Fitting a nanobody to a DUF86 protein

An arginine sits on a helix of this bacterial DUF86 domain-containing protein, offering a positive charge right beside hydrophobic side chains. That neighborhood is the site approached by our binder, a 126-residue nanobody. The structures here are models, so every effect on binding is a prediction rather than a measurement.

Target sequence: MSSKPRKWKFRLRHVLEAIDRIEAYTSGLTVDQMAADRQRLDAVVWNLTVIGEAVRHIPDTVVSSYPEVPWSQMRGIRNRIVHEYDRLDTDIIWNVVQNELPPLIPVLQRILLEAAE

Starting nanobody: EVQLLESGGGLVQAGDSLRLSCAASGRTSSIPLMGWFRQAPGKEREFVAAISSFSGNTYYADSVKGRFTISRDNAKNTVYLQMNSLKPEDTAIYYCAASEKFLVPQPMRESDVDYWGQGTQVTVSS

This is the structural model for those sequences.
């Protein structure tokens, strides 16, 4: 049933969907408003972990073909946003969400169009 | 090992402009985050500006917004700080800073900096 060449493209689509959800959850907020709304913050963090996990399944050939994408840092998102004792670093989360995730959208969309199945 | 080589400091008068440069040498051609901190006499070192290699986004301390511009030369791992409308309170040692960490808060913390330059003196007389 499953096509092994197609699984990694679904992973990239999952990344794009997670970015969209994160933007929707944080649109119009300040960092303090995001941090104070625990339910919303948990949803943002969950989608960041979805991004990290999905990227772990991208083939090395794709990774090496698009070195402009920060693949290793995306895989390590959870470790960057969680301090010791599982405390969240909301300043890192905020900068990532507001400034560093949106530029990924056009690059990932291009990969989905260009890469062979 | 990455080394940061700063240049461009000096003595100028209030209202003047000055351009700092910082060239990274050593290893990889692309350092995720480069920027500047400064330390005025008797003060703690503070963030000035940073630029991300991936996004191209720039970040500034409130005290310099509109007056300073950070830019980079992608081919050379070199960042520049154009400082316009300088004031006596801009007098400080300016340190180039670089981080292998892409995912950092802004303004960047000193703890997120992996490499420091030796600093260049900027003195603004009234």
């Amino acid at each position: 049933m499953s096509s092994k060449p197609r699984k990694w493209k679904f992973r990239l689509r999952h990344v794009l969907e997670a970015i969209d959800r994160i933007e929707a959850y944080t649109s119009g907020l300040t960092v303090d408003q995001m941090a104070a709304d625990r339910q919303r913050l948990d949803a943002v963090v969950w989608n960041l972990t979805v991004i990290g996990e999905a990227v772990r399944h991208i083939p090395d050939t794709v990774v090496s073909s698009y070195p402009e994408v920060p693949w290793s840092q995306m895989r390590g998102i959870r470790n960057r946003i969680v301090h010791e004792y599982d405390r969240l670093d909301t300043d890192i989360i905020w900068n990532v969400v507001q400034n560093e995730l949106p530029p990924l959208i056009p690059v990932l969309q291009r990969i989905l169009l260009e890469a062979a199945e | 090992e990455v080394q940061l080589l700063e240049s461009g400091g000096g003595l100028v008068q209030a209202g003047d402009s000055l351009r700092l440069s910082c060239a990274a040498s050593g290893r990889t051609s692309s350092i995720p985050l480069m920027g500047w901190f400064r330390q005025a006499p008797g003060k703690e070192r503070e963030f000035v500006a940073a630029i991300s290699s991936f996004s191209g986004n720039t970040y500034y301390a409130d005290s310099v917004k509109g007056r300073f511009t950070i830019s980079r030369d992608n081919a050379k791992n070199t960042v520049y700080l154009q400082m316009n409308s300088l004031k006596p309170e801009d007098t400080a040692i300016y340190y180039c800073a670089a981080s292998e960490k892409f995912l950092v808060p802004q303004p960047m913390r000193e703890s997120d900096v992996d490499y420091w330059g030796q600093g260049t003196q900027v003195t603004v007389s009234s």

Numbering is sequential along each chain, with no antibody scheme applied. Each step mutates the nanobody and is compared with the reference, the best design so far.

Step 1. Problem: What does F54L do in CDR2, where Phe54 lies against the target's Glu68, Val69, Pro70, Pro103 and Leu104? Solution: The calculation disfavors it. No reliable pose emerges, perhaps because leucine cannot cover this broad patch as a ring does.

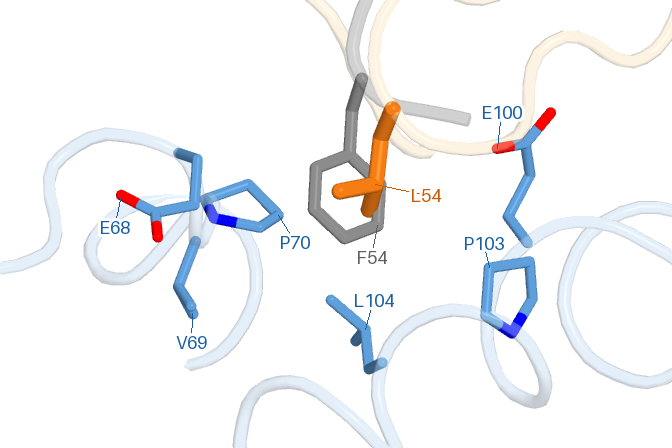
F54L near target Glu68, Val69, Pro70, Pro103 and Leu104, with the old side chain gray, the new one orange and target residues blue. In every panel, a dashed line is a polar contact in that particular model; a bond that most other predictions lack is treated as absent in the text.

Step 2. Problem: How does P105S fare in CDR3, where Pro105 rests on the target's Asp91 and Ile92? Solution: Predicted affinity is lower, and the binder's placement becomes uncertain. Proline may supply both a nonpolar surface and a backbone restraint that serine lacks.

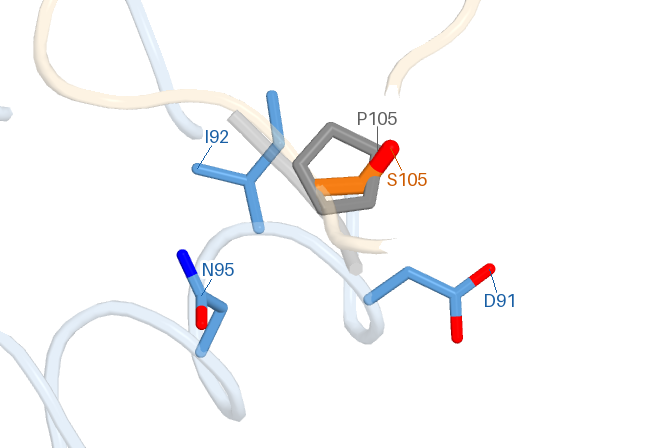
P105S beside target Asp91, Ile92 and Asn95.

Step 3. Problem: Asp112 in CDR3 forms a salt bridge with the target's Arg80, so what follows from D112S? Solution: It is predicted to be severely damaging. The model finds no dependable pose, plausibly because neutral serine cannot balance the arginine's charge.

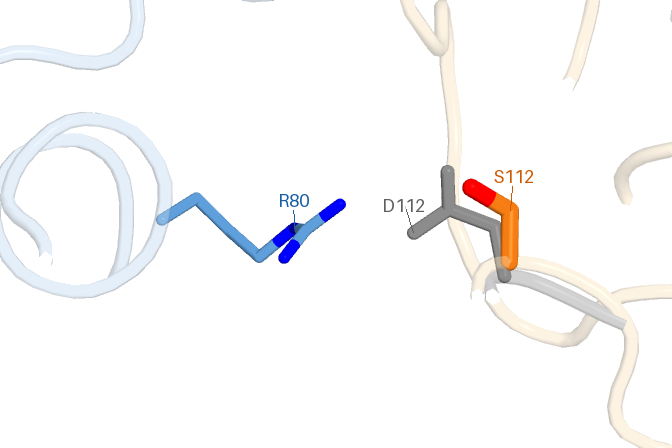
D112S overlaid on the reference pose, with target Arg80.

Step 4. Problem: What comes of P32Y in CDR1, where Pro32 only grazes the target's Gln73? Solution: The modelled interface improves greatly, and this becomes the reference. Tyr32 lies against target Pro70 and Gln73, while the binder's Leu103 gives up its Gln73 contact. The larger ring probably fills space that proline left open.

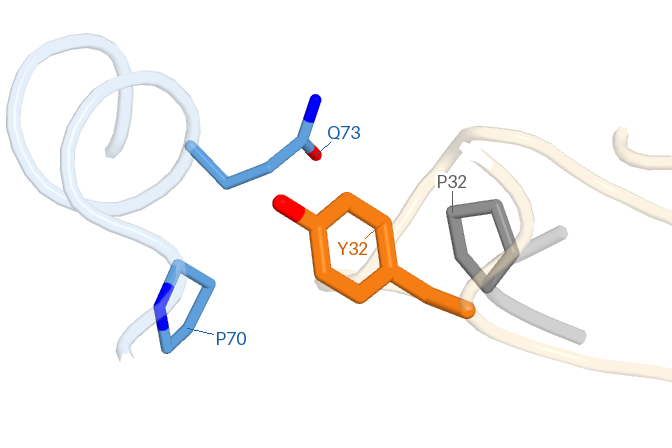
P32Y beside target Pro70 and Gln73.

Step 5. Problem: With Tyr32 present, what does P105T do to the proline's contact with target Asp91 and Ile92? Solution: The calculation strongly disfavors it and settles on no clear pose. Threonine adds a methyl group relative to serine, but it likewise lacks proline's ring.

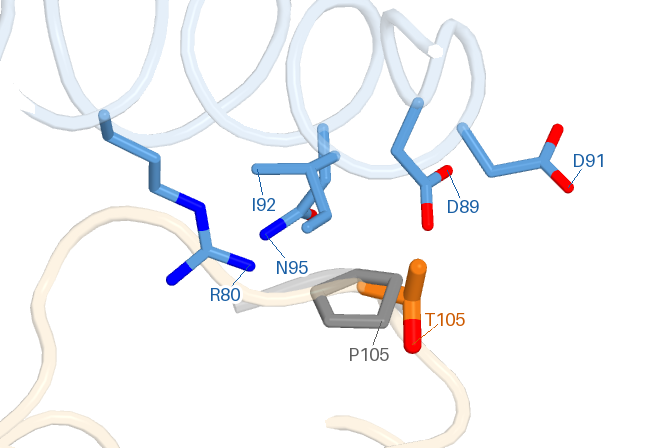
P105T among target Asp89, Asp91, Ile92 and Asn95.

Step 6. Problem: How does N57L play out in CDR2, where Asn57 hydrogen-bonds to the backbone of target Asn99? Solution: Predicted affinity is much lower. Leu57 touches Asn99, but its side chain cannot hydrogen-bond, and the binder's Ser52 and Ser55 also lose their bonds to target Glu100. Asn57 may help position this whole stretch of loop.

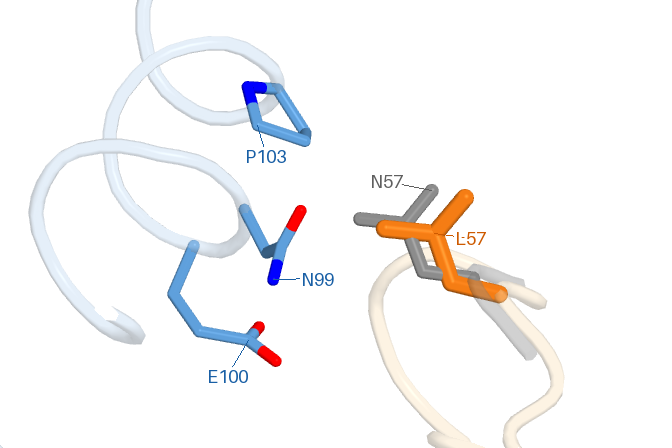
N57L near target Asn99, Glu100 and Pro103.

Step 7. Problem: What happens when P105D replaces the proline that meets target Asp91 and Ile92? Solution: It is computed to be highly unfavorable, with no trustworthy pose. Besides removing the ring, it would put a negative charge near Asp91, where repulsion is likely.

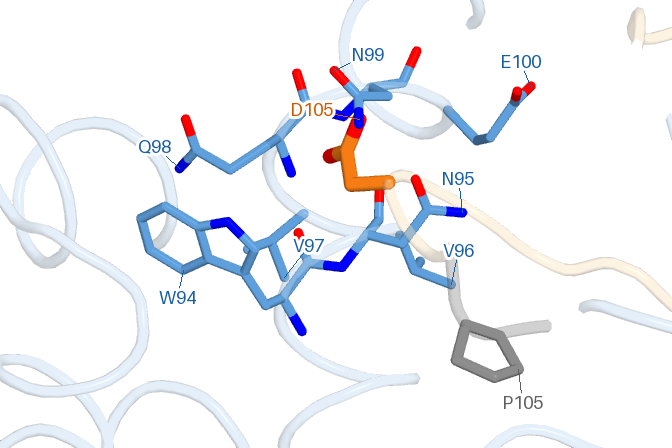
P105D overlaid on the reference pose, with target residues Trp94 through Glu100.

Step 8. Problem: The binder's Leu103 in CDR3 nestles against target Ile77, Arg80 and Val96 and makes a backbone hydrogen bond to Arg80, so how does L103N fare? Solution: The modelled interface deteriorates sharply, leaving the pose unresolved. A polar amide is probably a poor match for these largely hydrophobic neighbors.

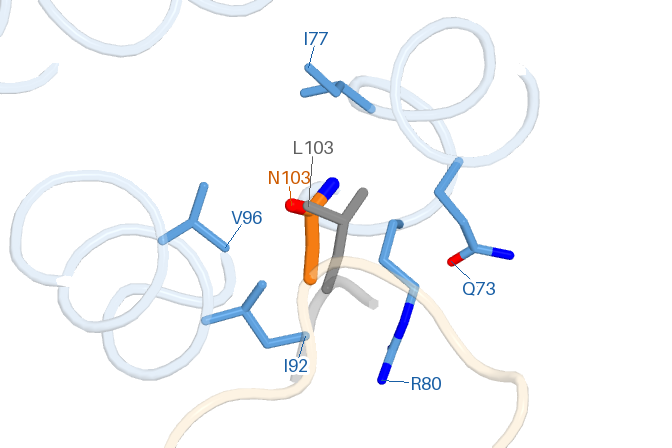
L103N overlaid on the reference pose, with target Gln73, Ile77, Arg80, Ile92 and Val96.

Step 9. Problem: What does N57S make of the hydrogen bond from Asn57 to the target's Asn99 backbone? Solution: It is predicted to be very damaging. Ser57 merely brushes target Asn99 and Glu100. Together with the leucine result, this suggests that the position needs both polarity and reach.

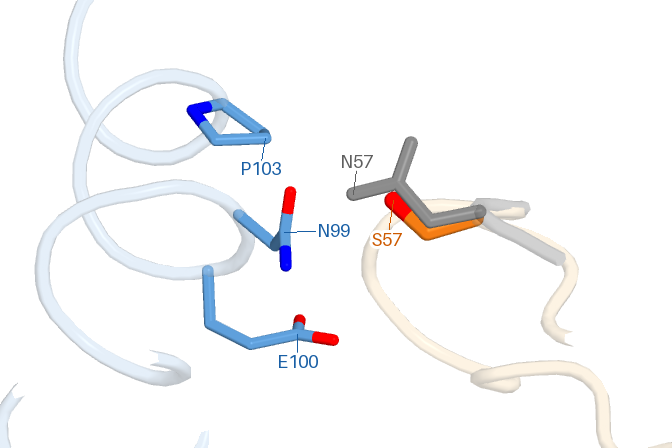
N57S near target Asn99, Glu100 and Pro103.

Step 10. Problem: What is the effect of L103F, at the leucine that contacts target Ile77, Arg80 and Val96? Solution: The calculation favors it, and Phe103 joins Tyr32 in the reference. The ring keeps those contacts and the backbone bond to Arg80, and also reaches target Gln73 and Met74. The binder's Lys101 now leans on Arg80 too. A larger hydrophobic side chain seems to fill this pocket more completely.

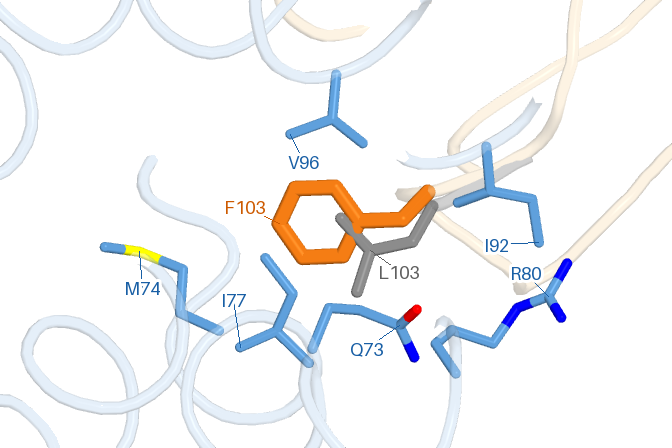
L103F among target Gln73, Met74, Ile77, Arg80, Ile92 and Val96.

Step 11. Problem: With Phe103 in place, how does P105T fare at the contact with target Asp91 and Ile92? Solution: Predicted affinity is lower. This time there is a defined pose, and Thr105 touches both residues, so the contacts do not explain the loss. Proline's backbone restraint may be what is missing.

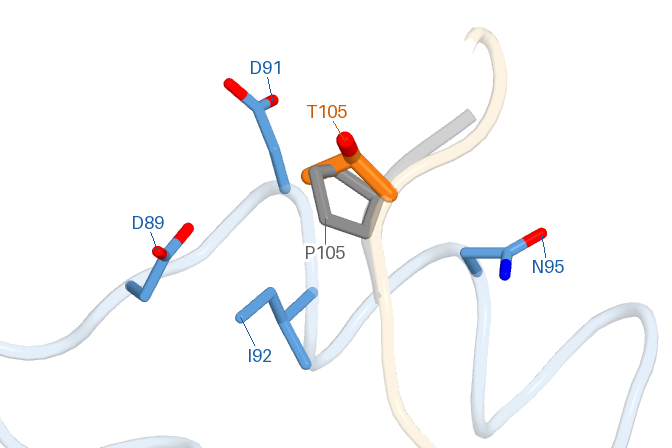
P105T beside target Asp89, Asp91, Ile92 and Asn95.

Step 12. Problem: What does F102P do in CDR3, where Phe102 contacts target Pro70, Gln73 and Glu100 and hydrogen-bonds to Gln73 through its backbone? Solution: It is computed to be strongly unfavorable, and no convincing pose remains. Proline removes both the aromatic ring and the backbone NH, and either loss could matter.

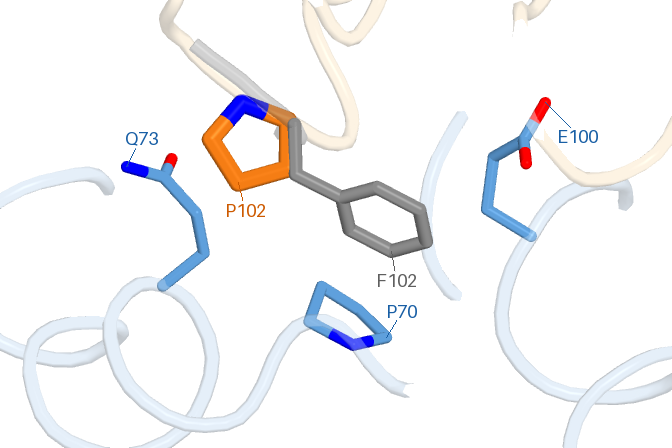
F102P overlaid on the reference pose, with target Pro70, Gln73 and Glu100.

Step 13. Problem: How does P105D behave alongside Phe103, with the proline still resting on target Asp91 and Ile92? Solution: The calculation again disfavors it heavily and cannot place the binder reliably. The lost ring and nearby target aspartates remain plausible causes.

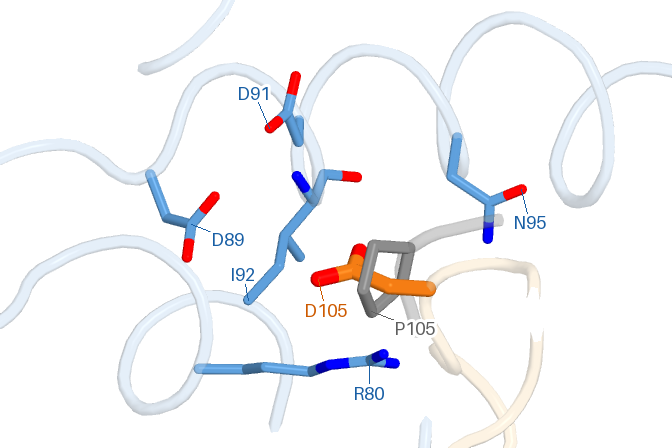
P105D among target Arg80, Asp89, Asp91, Ile92 and Asn95.

Step 14. Problem: Ser55 in CDR2 hydrogen-bonds to target Glu100 and touches target Pro103, so what follows from S55A? Solution: Predicted affinity is far lower, with no settled pose. Alanine lacks only the hydroxyl, which may therefore support the interface or the loop's shape.

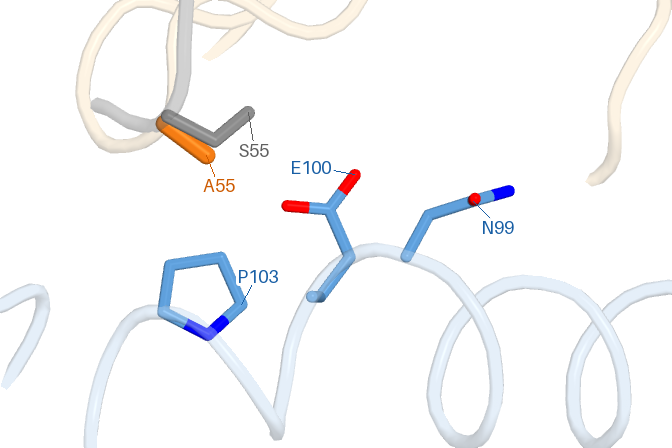
S55A near target Asn99, Glu100 and Pro103.

Step 15. Problem: What do S52N, F54M and F102I do together? On the target, Ser52 skims Glu100, Phe54 covers Glu68, Pro70, Pro103 and Leu104, and Phe102 meets Pro70, Gln73 and Glu100. Solution: The combination is predicted to be severely damaging, and its pose is uncertain. Removing two rings around Pro70 could explain this, but no single mutation can be blamed.

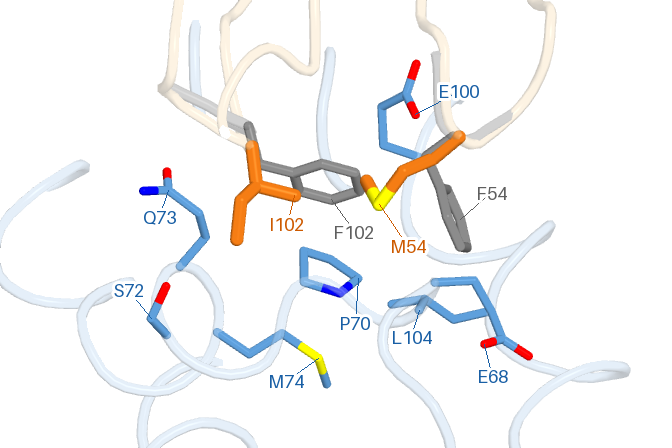
F102I and F54M overlaid on the reference pose, with target residues including Glu68, Pro70, Gln73, Glu100 and Leu104.

Step 16. Problem: How does S55D fare, at the serine touching target Glu100 and Pro103? Solution: The modelled interface deteriorates badly, and no credible pose is found. Like alanine, aspartate lacks the hydroxyl, and it probably repels Glu100 as well.

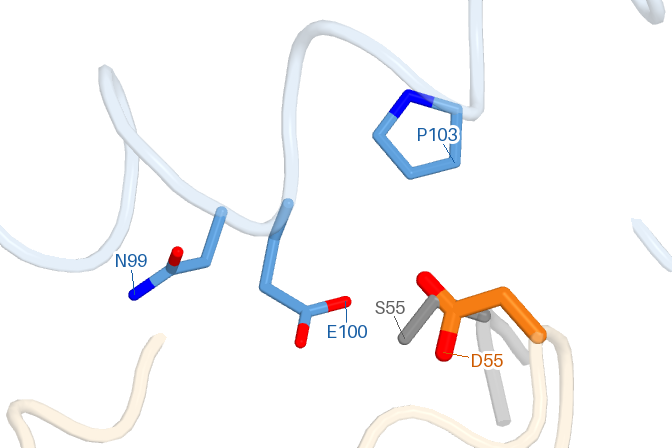
S55D overlaid on the reference pose, with target Asn99, Glu100 and Pro103.

Step 17. Problem: What does F103Q do where Phe103 lies among target Gln73, Met74, Ile77, Arg80 and Val96, its backbone bonded to Arg80? Solution: The calculation strongly disfavors it and yields no firm pose. Glutamine is longer than asparagine, yet both fare poorly, suggesting that the pocket needs hydrophobic bulk.

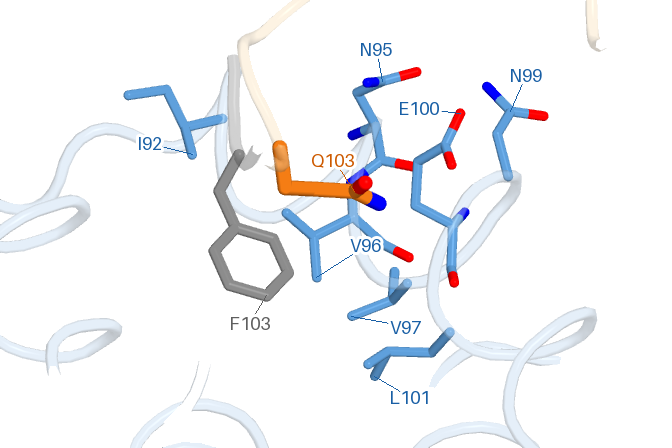
F103Q overlaid on the reference pose, with target residues including Ile92, Asn95, Val96 and Glu100.

Step 18. Problem: What comes of combining S30P, S53E and V104G? Ser30 in CDR1 and Ser53 in CDR2 have no persistent target contacts, while Val104 in CDR3 hydrogen-bonds through its backbone to target Asn95. Solution: The trio is predicted to be advantageous and becomes the reference. Pro30 and Glu53 also make no lasting contacts, while Gly104 keeps the Asn95 bond and adds a backbone bond to target Glu100. The binder's Phe102 gains contact with target Leu104, and Phe103 with Glu100, though Ser55 and Tyr59 lose their hydrogen bonds to Glu100. Glycine may let the loop settle closer, but the three contributions cannot be separated.

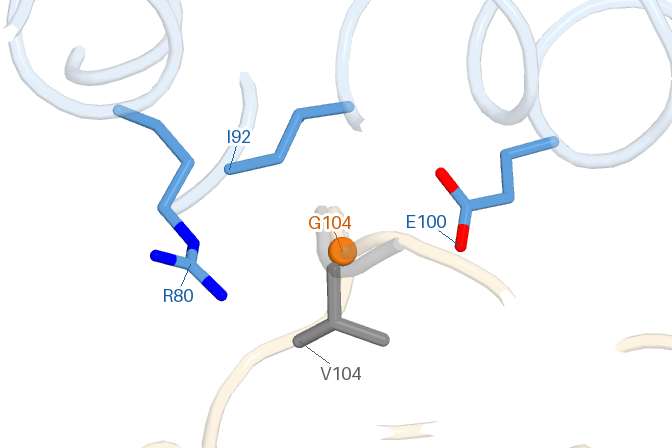
V104G near target Arg80, Ile92 and Glu100.

The best design carries S30P, P32Y, S53E, L103F and V104G. Its interface is modelled with confidence, and its predicted affinity is far higher than that of the starting nanobody.

Final nanobody: EVQLLESGGGLVQAGDSLRLSCAASGRTSPIYLMGWFRQAPGKEREFVAAISEFSGNTYYADSVKGRFTISRDNAKNTVYLQMNSLKPEDTAIYYCAASEKFFGPQPMRESDVDYWGQGTQVTVSS

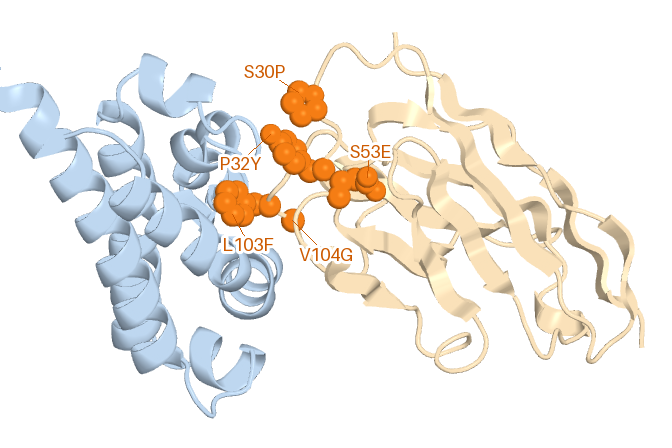
The final complex, with the target pale blue, the binder pale orange and the mutated side chains as orange spheres.

So what does this target want? The predictions favor aromatic rings around its Pro70, supplied by the binder's Tyr32, Phe54 and Phe102. At binder position 103, facing target Met74, Ile77 and Val96, they favor a large hydrophobic side chain, with phenylalanine ahead of leucine. Proline is preferred at binder position 105, against target Asp91 and Ile92.

Around this core, the calculations favor the binder's Asp112 paired with target Arg80, and Asn57 reaching the backbone of target Asn99. Serine is preferred at binder position 55, although its bond to Glu100 is absent from the final model. The binder's Arg109 retains salt bridges to target Asp89 and Asp91 but is never varied, and Gly104 is supported only in combination with Pro30 and Glu53.

The predictions argue against polar amides at binder position 103, against giving up the rings at 54, 102 or 105, and against aspartate at 55 or 105, where the target already presents a negative charge.